# Nanobody swaps against S-adenosylmethionine decarboxylase

A helical tyrosine, flanked by glutamines, is the landmark of this site on S-adenosylmethionine decarboxylase from Cyanophyceae, an enzyme of polyamine synthesis. Structures and binding outcomes here are all computed, not measured, and may be mistaken.

Target sequence: MECDPTRLTSHHFIAVLPVAQSVYQWREADFVNLLRTAVQQAQLTIVGEAAFSFTPTGVSAVALLAESHIALHFWPEHGKVTIDIHICDYSDRNRQKAETLAQQMTEKLSRSPDPNLQQWQQFSTQG

Starting nanobody: EVQLVESGGGLVQAGGSLRLSCVASGIIISLYAMAWYRQPPGNERDWVATIGGGVTYYADSVKGRFTVSRDNAKNTLYLQMNSLEPEDTATYYCWDPWNEIWGQGTLVTVSS

Co-folded model of the target and the binder:
């Protein structure tokens, strides 16, 4: 009988993205809707979500996924969104979904495709 | 190739007003967000205001006194500063978040 004790893999995608003009009009609900749409298009599953508006400015939004999470913060003072994607995997089924999610976020936030994810730092660990 | 040039700074008495200008070249400012920052003497740059997508954002310290705007035909960003206080003394910079380009700055001195 054989066991493979190193089956859990954790994929991390991190970016600081410039934002398109339209994003400056967005409020909490718009960022939550962005997360829902991008996660669904990546064939990932939302199990919870939250958002918060800061004073004097800034919005955070997060989606909990069956596969882990995605979180973002909009920084109008810097013209950027910071994003963390964390997707767990044990059969290499979810890496492509995580890449698709990152691509969707880039396209929707920056209106500029990044098919090779050059604006993203990517990192995987096995446990 | 993107250049931002600020002007309109000077010496003004407390309670007075100034309008700063930032002329852009190499970009069409109506397609981008633009921001104002300021650096008080001996301090770090502080965010002042952002205009993007027809929406404006302001730091708490300037709300109600400063107004950011732009003239797309002149490719120029403005900062109208009213009810100036000595604490507003700083070098004012315009900033292009997309290209990460700063202007040269224009000095505003508010005397009591």
């Amino acid at each position: 009988m054989e066991c493979d004790p190193t089956r859990l893999t954790s994929h991390h995608f991190i970016a600081v993205l410039p934002v398109a003009q339209s994003v400056y009009q967005w409020r909490e609900a718009d960022f939550v809707n962005l997360l829902r749409t991008a996660v669904q298009q990546a064939q990932l599953t939302i199990v919870g979500e939250a958002a918060f508006s800061f004073t004097p400015t800034g919005v955070s939004a997060v989606a909990l996924l069956a596969e882990s999470h995605i979180a973002l913060h909009f920084w109008p003072e810097h013209g950027k969104v910071t994003i963390d994607i964390h997707i767990c995997d044990y059969s290499d089924r979810n890496r492509q979904k995580a890449e698709t999610l990152a691509q969707q976020m880039t396209e929707k936030l920056s209106r500029s495709p990044d098919p090779n994810l050059q604006q993203w730092q990517q990192f995987s660990t096995q446990g | 190739e993107v250049q931002l040039v600020e002007s309109g700074g000077g010496l003004v008495q407390a309670g007075g007003s100034l309008r700063l200008s930032c002329v852009a070249s190499g970009i069409i400012i109506s397609l981008y967000a633009m921001a104002w920052y300021r650096q008080p003497p001996g301090n770090e740059r502080d965010w002042v205001a952002t205009i993007g997508g027809g929406v404006t954002y302001y730091a708490d310290s300037v709300k109600g006194r400063f107004t950011v705007s732009r003239d797309n035909a002149k490719n120029t960003l403005y900062l109208q500063m009213n009810s100036l206080e000595p604490e507003d003394t700083a070098t004012y910079y315009c900033w292009d978040p997309w290209n990460e380009i700063w202007g040269q700055g224009t000095l505003v001195t508010v005397s009591s």

Residues are numbered sequentially along each chain, not by an antibody scheme. At the start, the binder's Ala33, Thr50, Val55 and Tyr57 surround that tyrosine, target Tyr24. CDR1 hydrogen-bonds to target Gln21, framework residues meet the loops bearing target Pro56 and Glu77, and CDR3 reaches target Pro18 and Lys80.

Every swap is in the binder. Each variant is built on, and compared with, the incumbent, meaning the best design so far.

## Gly52Arg and Pro97Ala

By the model, this variant is far less likely to bind than the starting design. Gly52 in CDR2 grazes target Gln21 and Tyr24, while Pro97 in CDR3 lies lightly against target Tyr24 and His78 through Lys80. After the swaps, no reliable pose emerges. Arginine may crowd the helix, or alanine may loosen CDR3.

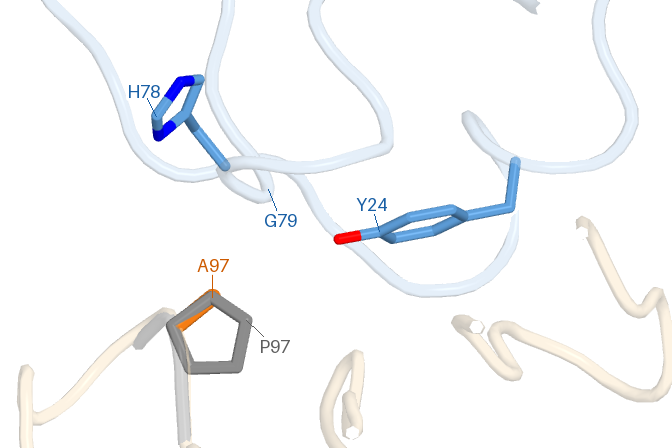
Pro97Ala near target Tyr24, His78 and Gly79, laid onto the earlier pose, with the old side chain gray, the new one orange and target residues blue. Here and below, any dashes link polar atoms that lie close in one sampled model; only those that persist from model to model count as bonds in the text.

## Leu31Asp and Gly52Ala

Binding becomes much less likely in the model. Leu31 in CDR1 only brushes target Gln21, and Gly52 is similarly slight, yet the variant cannot be placed with confidence. Even a methyl group can matter where glycine allows a close approach, though the new charge at 31 is also a suspect.

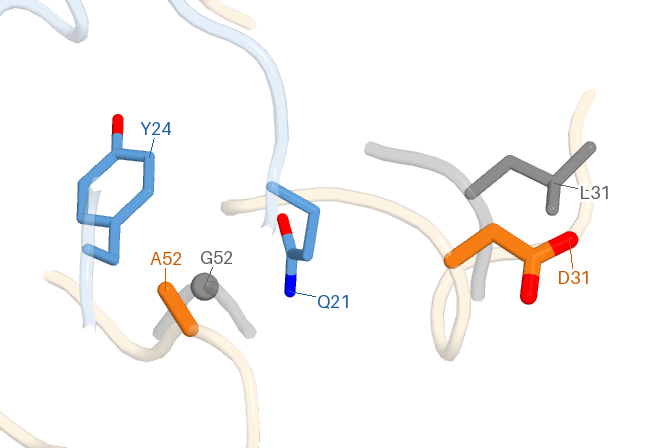
Gly52Ala and Leu31Asp with target Gln21 and Tyr24.

## Val55Met

This swap alone makes predicted binding far less likely. Val55 in CDR2 rests against target Tyr24 and Gln25, whereas the methionine variant has no dependable pose. Both side chains are hydrophobic, so shape probably matters: short, branched valine may fit where a long, flexible chain does not.

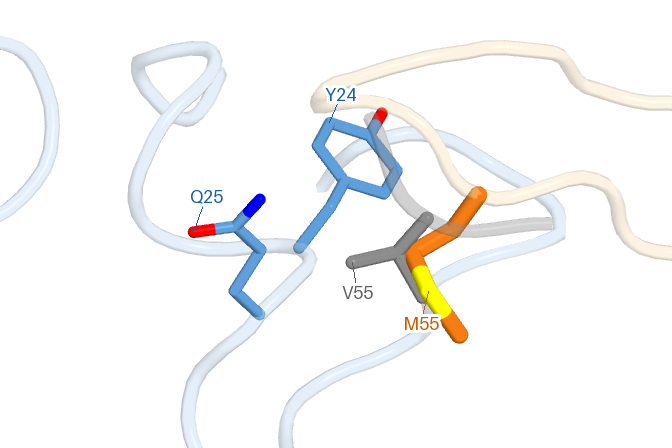
Val55Met beside target Tyr24 and Gln25.

## Gly52Ala and Val55Pro

The model rates this pair much less likely to bind. Both CDR2 positions face target Tyr24 in the incumbent, and the variant finds no convincing placement. Proline is close to valine in size but restricts the backbone and removes its NH. That could distort the loop, as could losing the glycine.

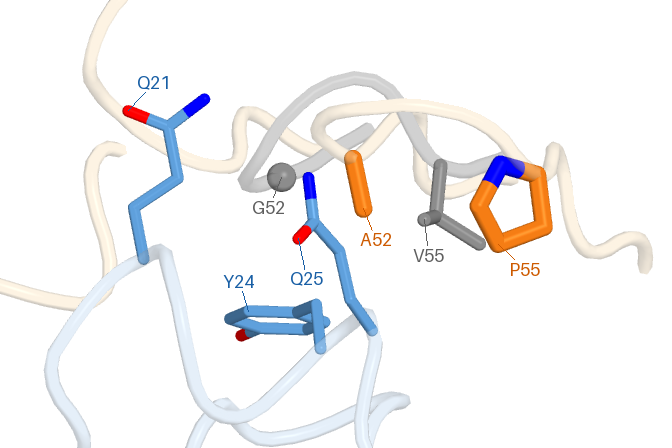
Val55Pro and Gly52Ala near target Gln21, Tyr24 and Gln25.

## Gly52Thr and Pro97Leu

The computed chance of binding falls steeply. The light touches of Gly52 and Pro97 around target Tyr24 give way to an uncertain pose. Both swaps add bulk and change the backbone's preferred angles, and their effects cannot be separated.

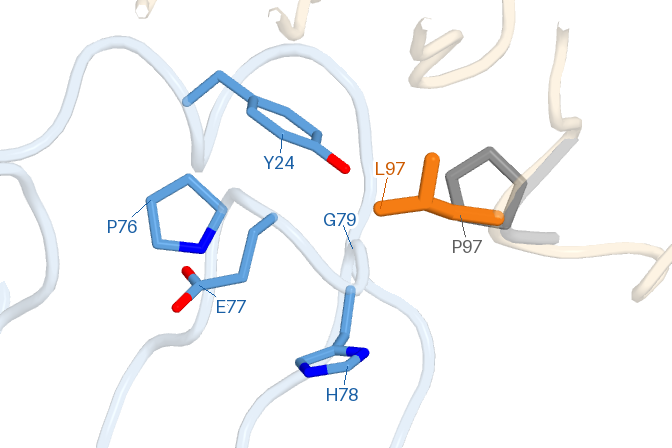
Pro97Leu laid onto the earlier pose, near target Tyr24 and Pro76 through Gly79.

## Leu31Glu and Tyr58Phe

This variant is more likely to bind, by the model, and becomes the incumbent with both swaps. Glu31 skims target Gln21 just as leucine did, and Phe58 in CDR2 keeps tyrosine's faint contact with target Pro56. The contacts do not explain the gain. An acid may suit the edge of the interface better than leucine, or the hydroxyl at 58 may be better absent.

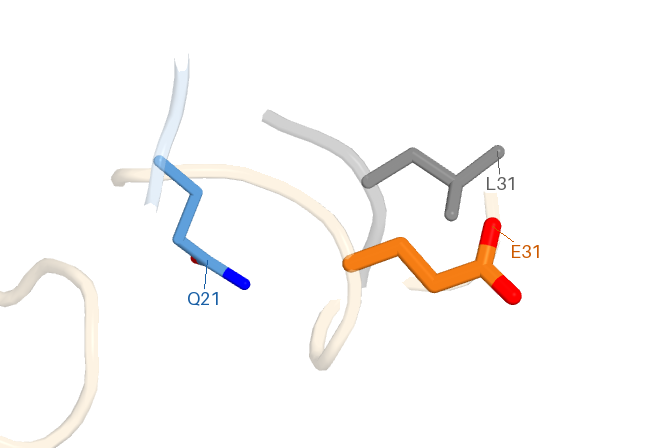
Leu31Glu beside target Gln21.

## Pro97Ser

Serine here leaves the nanobody less likely to bind, according to the model. Its backbone hydrogen-bonds to target Lys80, where proline made only glancing contact. Binder Tyr32 also gains packing on target Val19 and Ala20 and a hydrogen bond to the Ser110 backbone.

However, binder Tyr37 loses its bond to the target Glu77 backbone, Trp47 leaves target Thr57, and Thr50 leaves target Tyr24. Proline's ring may hold CDR3 in a shape that keeps those residues seated.

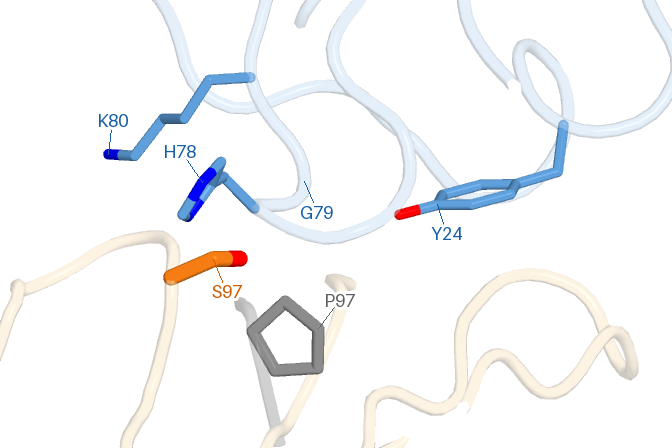
Pro97Ser with target Tyr24, His78, Gly79 and Lys80.

## Gly53His and Tyr57Trp

The model finds binding far less likely. Gly53 in CDR2 hydrogen-bonds through its backbone to target Gln25; histidine instead packs against and bonds to target Gln21, and pairs backbone to backbone with Tyr24. Trp57 keeps tyrosine's packing on target Tyr24, Thr57 and Pro76 and adds Phe74, but loses the hydrogen bond to the Tyr24 backbone. The new contacts apparently fail to make up for the displaced bonds.

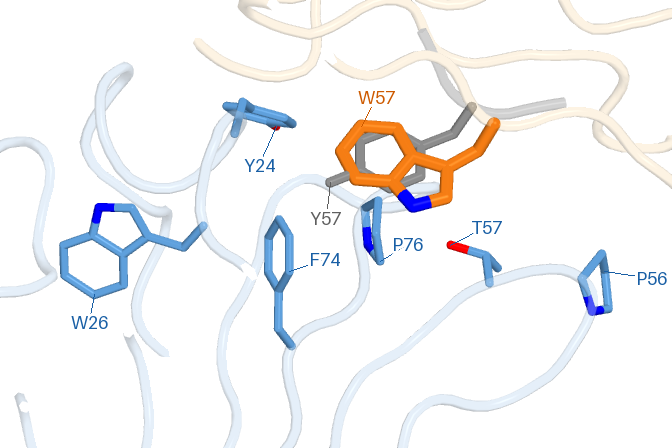
Tyr57Trp among target Tyr24, Trp26, Pro56, Thr57, Phe74 and Pro76.

## Gly53Asn and Tyr57Leu

Predicted binding is much less likely with these swaps. The incumbent's bonds from Gly53 to target Gln25 and from Tyr57 to target Tyr24 cannot be followed into the variant, whose pose is unreliable. Leucine has neither tyrosine's reach nor its hydroxyl, and asparagine may also alter the CDR2 turn.

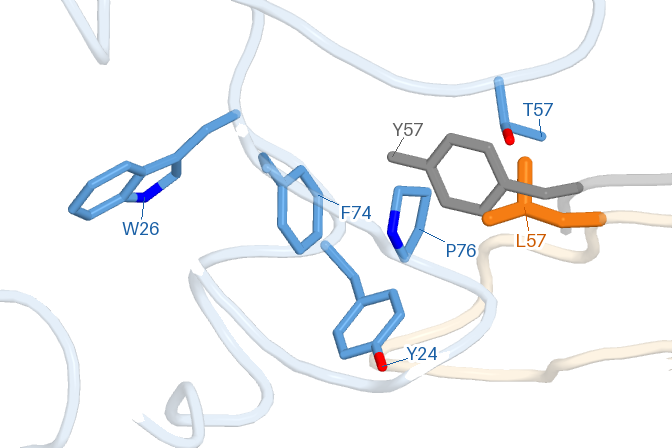
Tyr57Leu near target Tyr24, Trp26, Thr57, Phe74 and Pro76.

## Glu31Leu and Gly54Ser

By the model, this variant is less likely to bind. The restored Leu31 grazes target Gln21, as glutamate does. Ser54 in CDR2 just reaches target Gln25, where glycine had no steady contact, and neighboring Gly53 loses its backbone bond to that glutamine. Serine may nudge the turn, although removing the acid could also contribute.

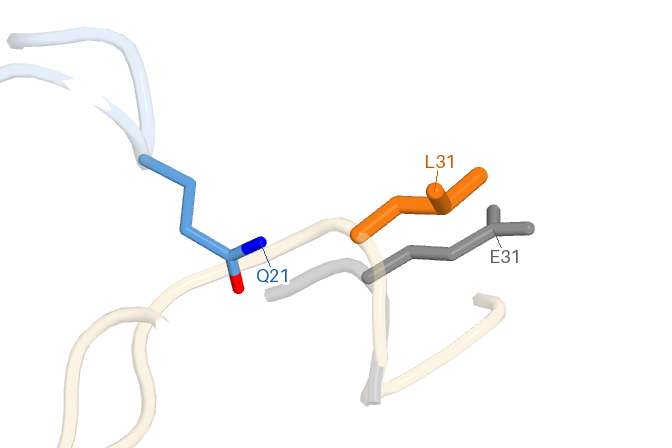
Glu31Leu next to target Gln21.

## Tyr57Arg and Pro97Ser

Together these swaps make binding far less likely in the model. No trustworthy pose remains to show what replaces Tyr57's packing or Pro97's light contacts. Ser97 alone causes a smaller setback, so arginine probably adds to it, bringing a flexible, charged chain to where a ring lay against target Tyr24 and Pro76.

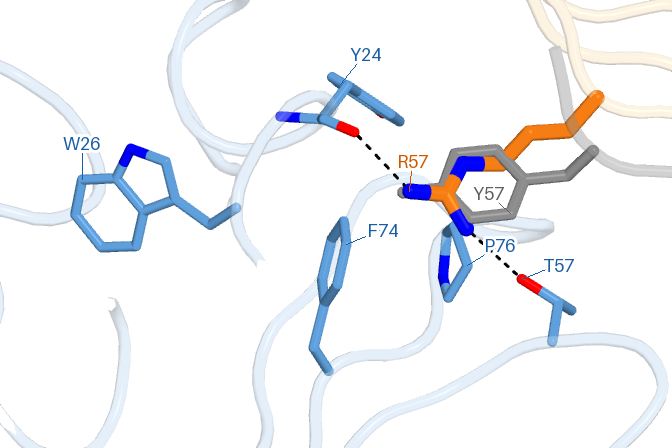
Tyr57Arg with target Tyr24, Trp26, Thr57, Phe74 and Pro76.

## Thr50Tyr and Gly53Asn

The modelled likelihood of binding drops sharply. Thr50 in CDR2 both packs against target Tyr24 and hydrogen-bonds to the Pro76 backbone, and the variant has no settled pose. Tyrosine is probably too long to do both jobs, but Asn53, which may disturb the backbone bond to target Gln25, could be responsible instead.

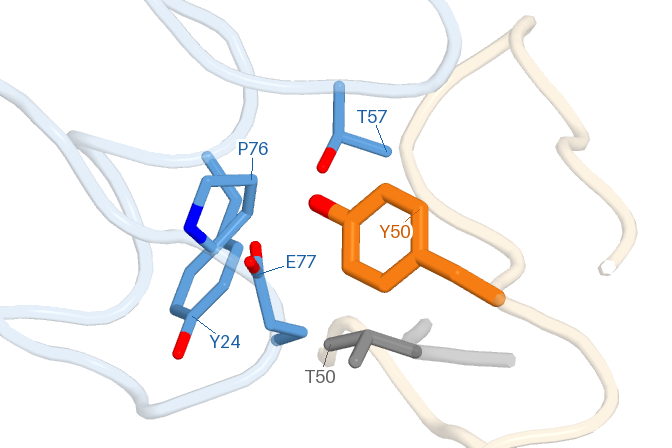
Thr50Tyr amid target Tyr24, Thr57, Pro76 and Glu77.

## Tyr57Ile

With this single swap, the design is much less likely to bind, by the model. Isoleucine retains the packing on target Pro76 but loses target Tyr24 and Thr57, including the hydrogen bond. New packing of binder Pro97 on target Gly79 does not compensate. Position 57 seems to need both ring and hydroxyl, a combination that tryptophan, leucine and arginine also lack.

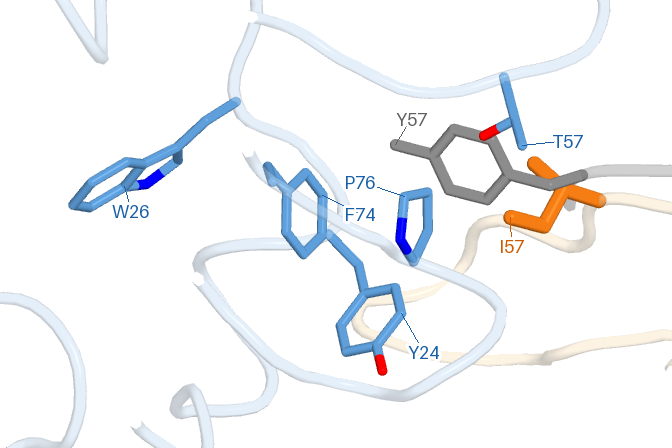
Tyr57Ile facing target Tyr24, Trp26, Thr57, Phe74 and Pro76.

## Tyr32Asp and Gly52Ser

The model judges this variant far less likely to bind. Tyr32 in CDR1 and Gly52 both sit lightly against target Gln21 in the incumbent, and the pose becomes uncertain once they change. Aspartate removes a ring that may support CDR1, while serine adds a side chain close to target Tyr24.

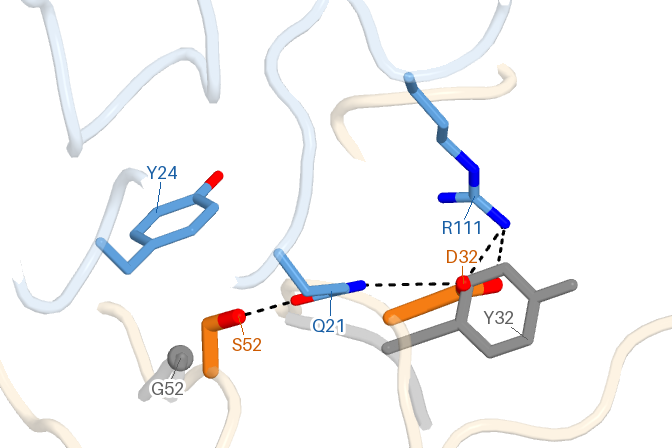
Gly52Ser and Tyr32Asp with target Gln21, Tyr24 and Arg111.

## Gly53Pro

Proline makes predicted binding more likely, and this variant takes over as incumbent. It preserves glycine's backbone bond to target Gln25 and adds packing against Gln21 and Tyr24. Binder Tyr32 now packs on target Gln21, and Val55 on target Tyr24. In exchange, Ser30 loses its backbone bond to target Gln21, Tyr57 its packing on target Tyr24, and Trp98 its packing on target Ser110.

Unlike histidine or asparagine, proline may fix the turn in a useful shape while offering a compact nonpolar surface.

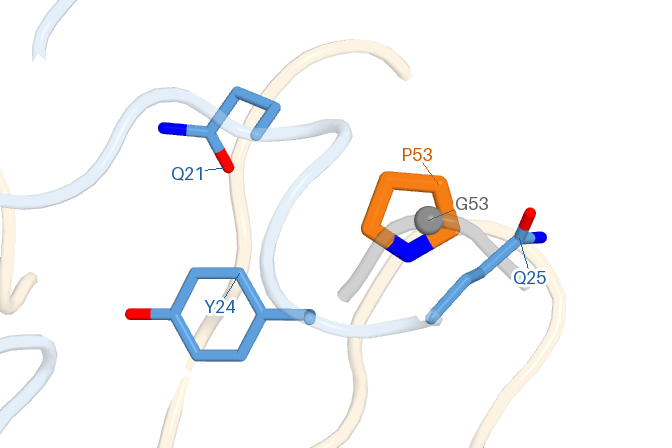
Gly53Pro against target Gln21, Tyr24 and Gln25.

## Tyr32His and Trp95Glu

Binding is far less likely for this pair, in the model's estimate. The incumbent lays Tyr32 against target Gln21 and Trp95, at the base of CDR3, against target His78. The variant has no credible pose. Both swaps shrink a packing residue and make it more polar, so either could be costly.

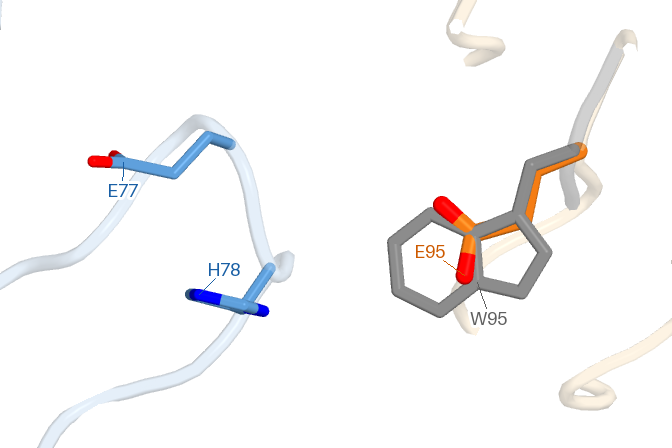
Trp95Glu laid onto the earlier pose, beside target Glu77 and His78.

## Glu31Asp and Met34Leu

The model finds this variant more likely to bind, so both swaps pass into a new incumbent. Asp31 touches target Gln21 as faintly as glutamate did, and position 34 in CDR1 has no steady target contact before or after. The contacts offer no explanation, though leucine might improve packing beneath the loop. Since Asp31 is acceptable here, Gly52Ala looks the likelier cause of their earlier joint setback.

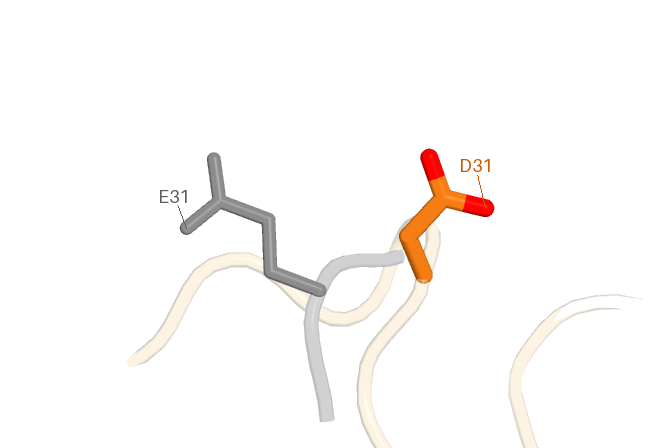
Glu31Asp, with no target residue near enough to be drawn.

## Gly52Phe and Trp98Leu

These swaps leave the design much less likely to bind, by the model. Gly52 skirts target Tyr24, and Trp98 in CDR3 spreads across target Pro18, Val19 and Ser110 in this incumbent. Afterward the pose is unresolved. Phenylalanine may crowd the target tyrosine, and leucine offers less surface than tryptophan.

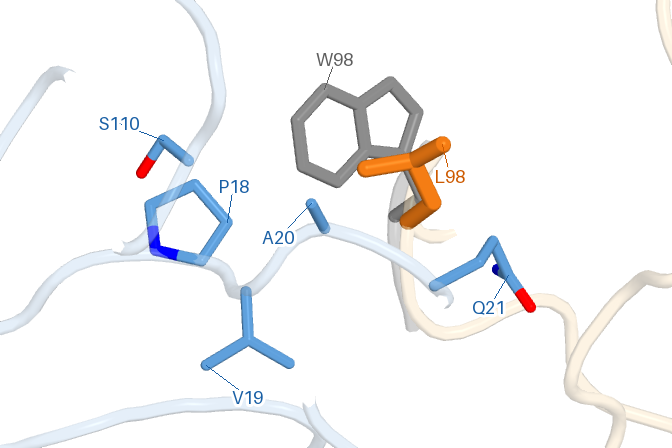
Trp98Leu near target Pro18 through Gln21 and Ser110.

## The resulting design

The best design overall is the Glu31Asp and Met34Leu variant. Relative to the start it carries Leu31Asp, Met34Leu, Gly53Pro and Tyr58Phe. The model gives it a confident interface and considers it far more likely to bind.

Final nanobody: EVQLVESGGGLVQAGGSLRLSCVASGIIISDYALAWYRQPPGNERDWVATIGPGVTYFADSVKGRFTVSRDNAKNTLYLQMNSLEPEDTATYYCWDPWNEIWGQGTLVTVSS

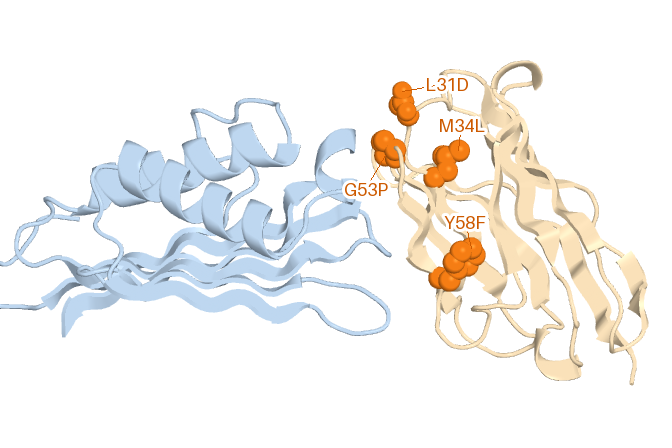
The whole final complex, with the target pale blue, the binder pale orange and side chains that differ from the start as orange spheres.

## What the target wants from a binder

The predictions favor a close fit around target Tyr24, supplied by binder Ala33, Thr50, Pro53 and Val55. Single swaps support proline at 53, short and branched valine at 55, and tyrosine at 57, which bonds to the target Tyr24 backbone and packs on target Thr57 and Pro76. They also support proline over serine at 97.

Around that center, the modelled interface uses aromatic side chains: Tyr32 on target Gln21, Trp47 on target Thr57 and Glu77, Trp95 on target His78, and Trp98 on target Pro18, Val19 and Ser110. Binder Asp60 rests on target Pro56, Tyr37 bonds to the target Glu77 backbone, and Glu100 forms a salt bridge with target Lys80. These roles rest on the predicted structure or on paired swaps. An acid at 31, leucine at 34 and phenylalanine at 58 likewise appear helpful only as members of pairs.

The predictions argue against lengthening residue 55, replacing Tyr57 or shrinking the aromatic packers. They also favor keeping Gly52, since every variant with a side chain there fares far worse, although each carries a second swap. Extra contacts are best avoided when they cost the hydrogen bonds to target Tyr24, Gln25 or Glu77.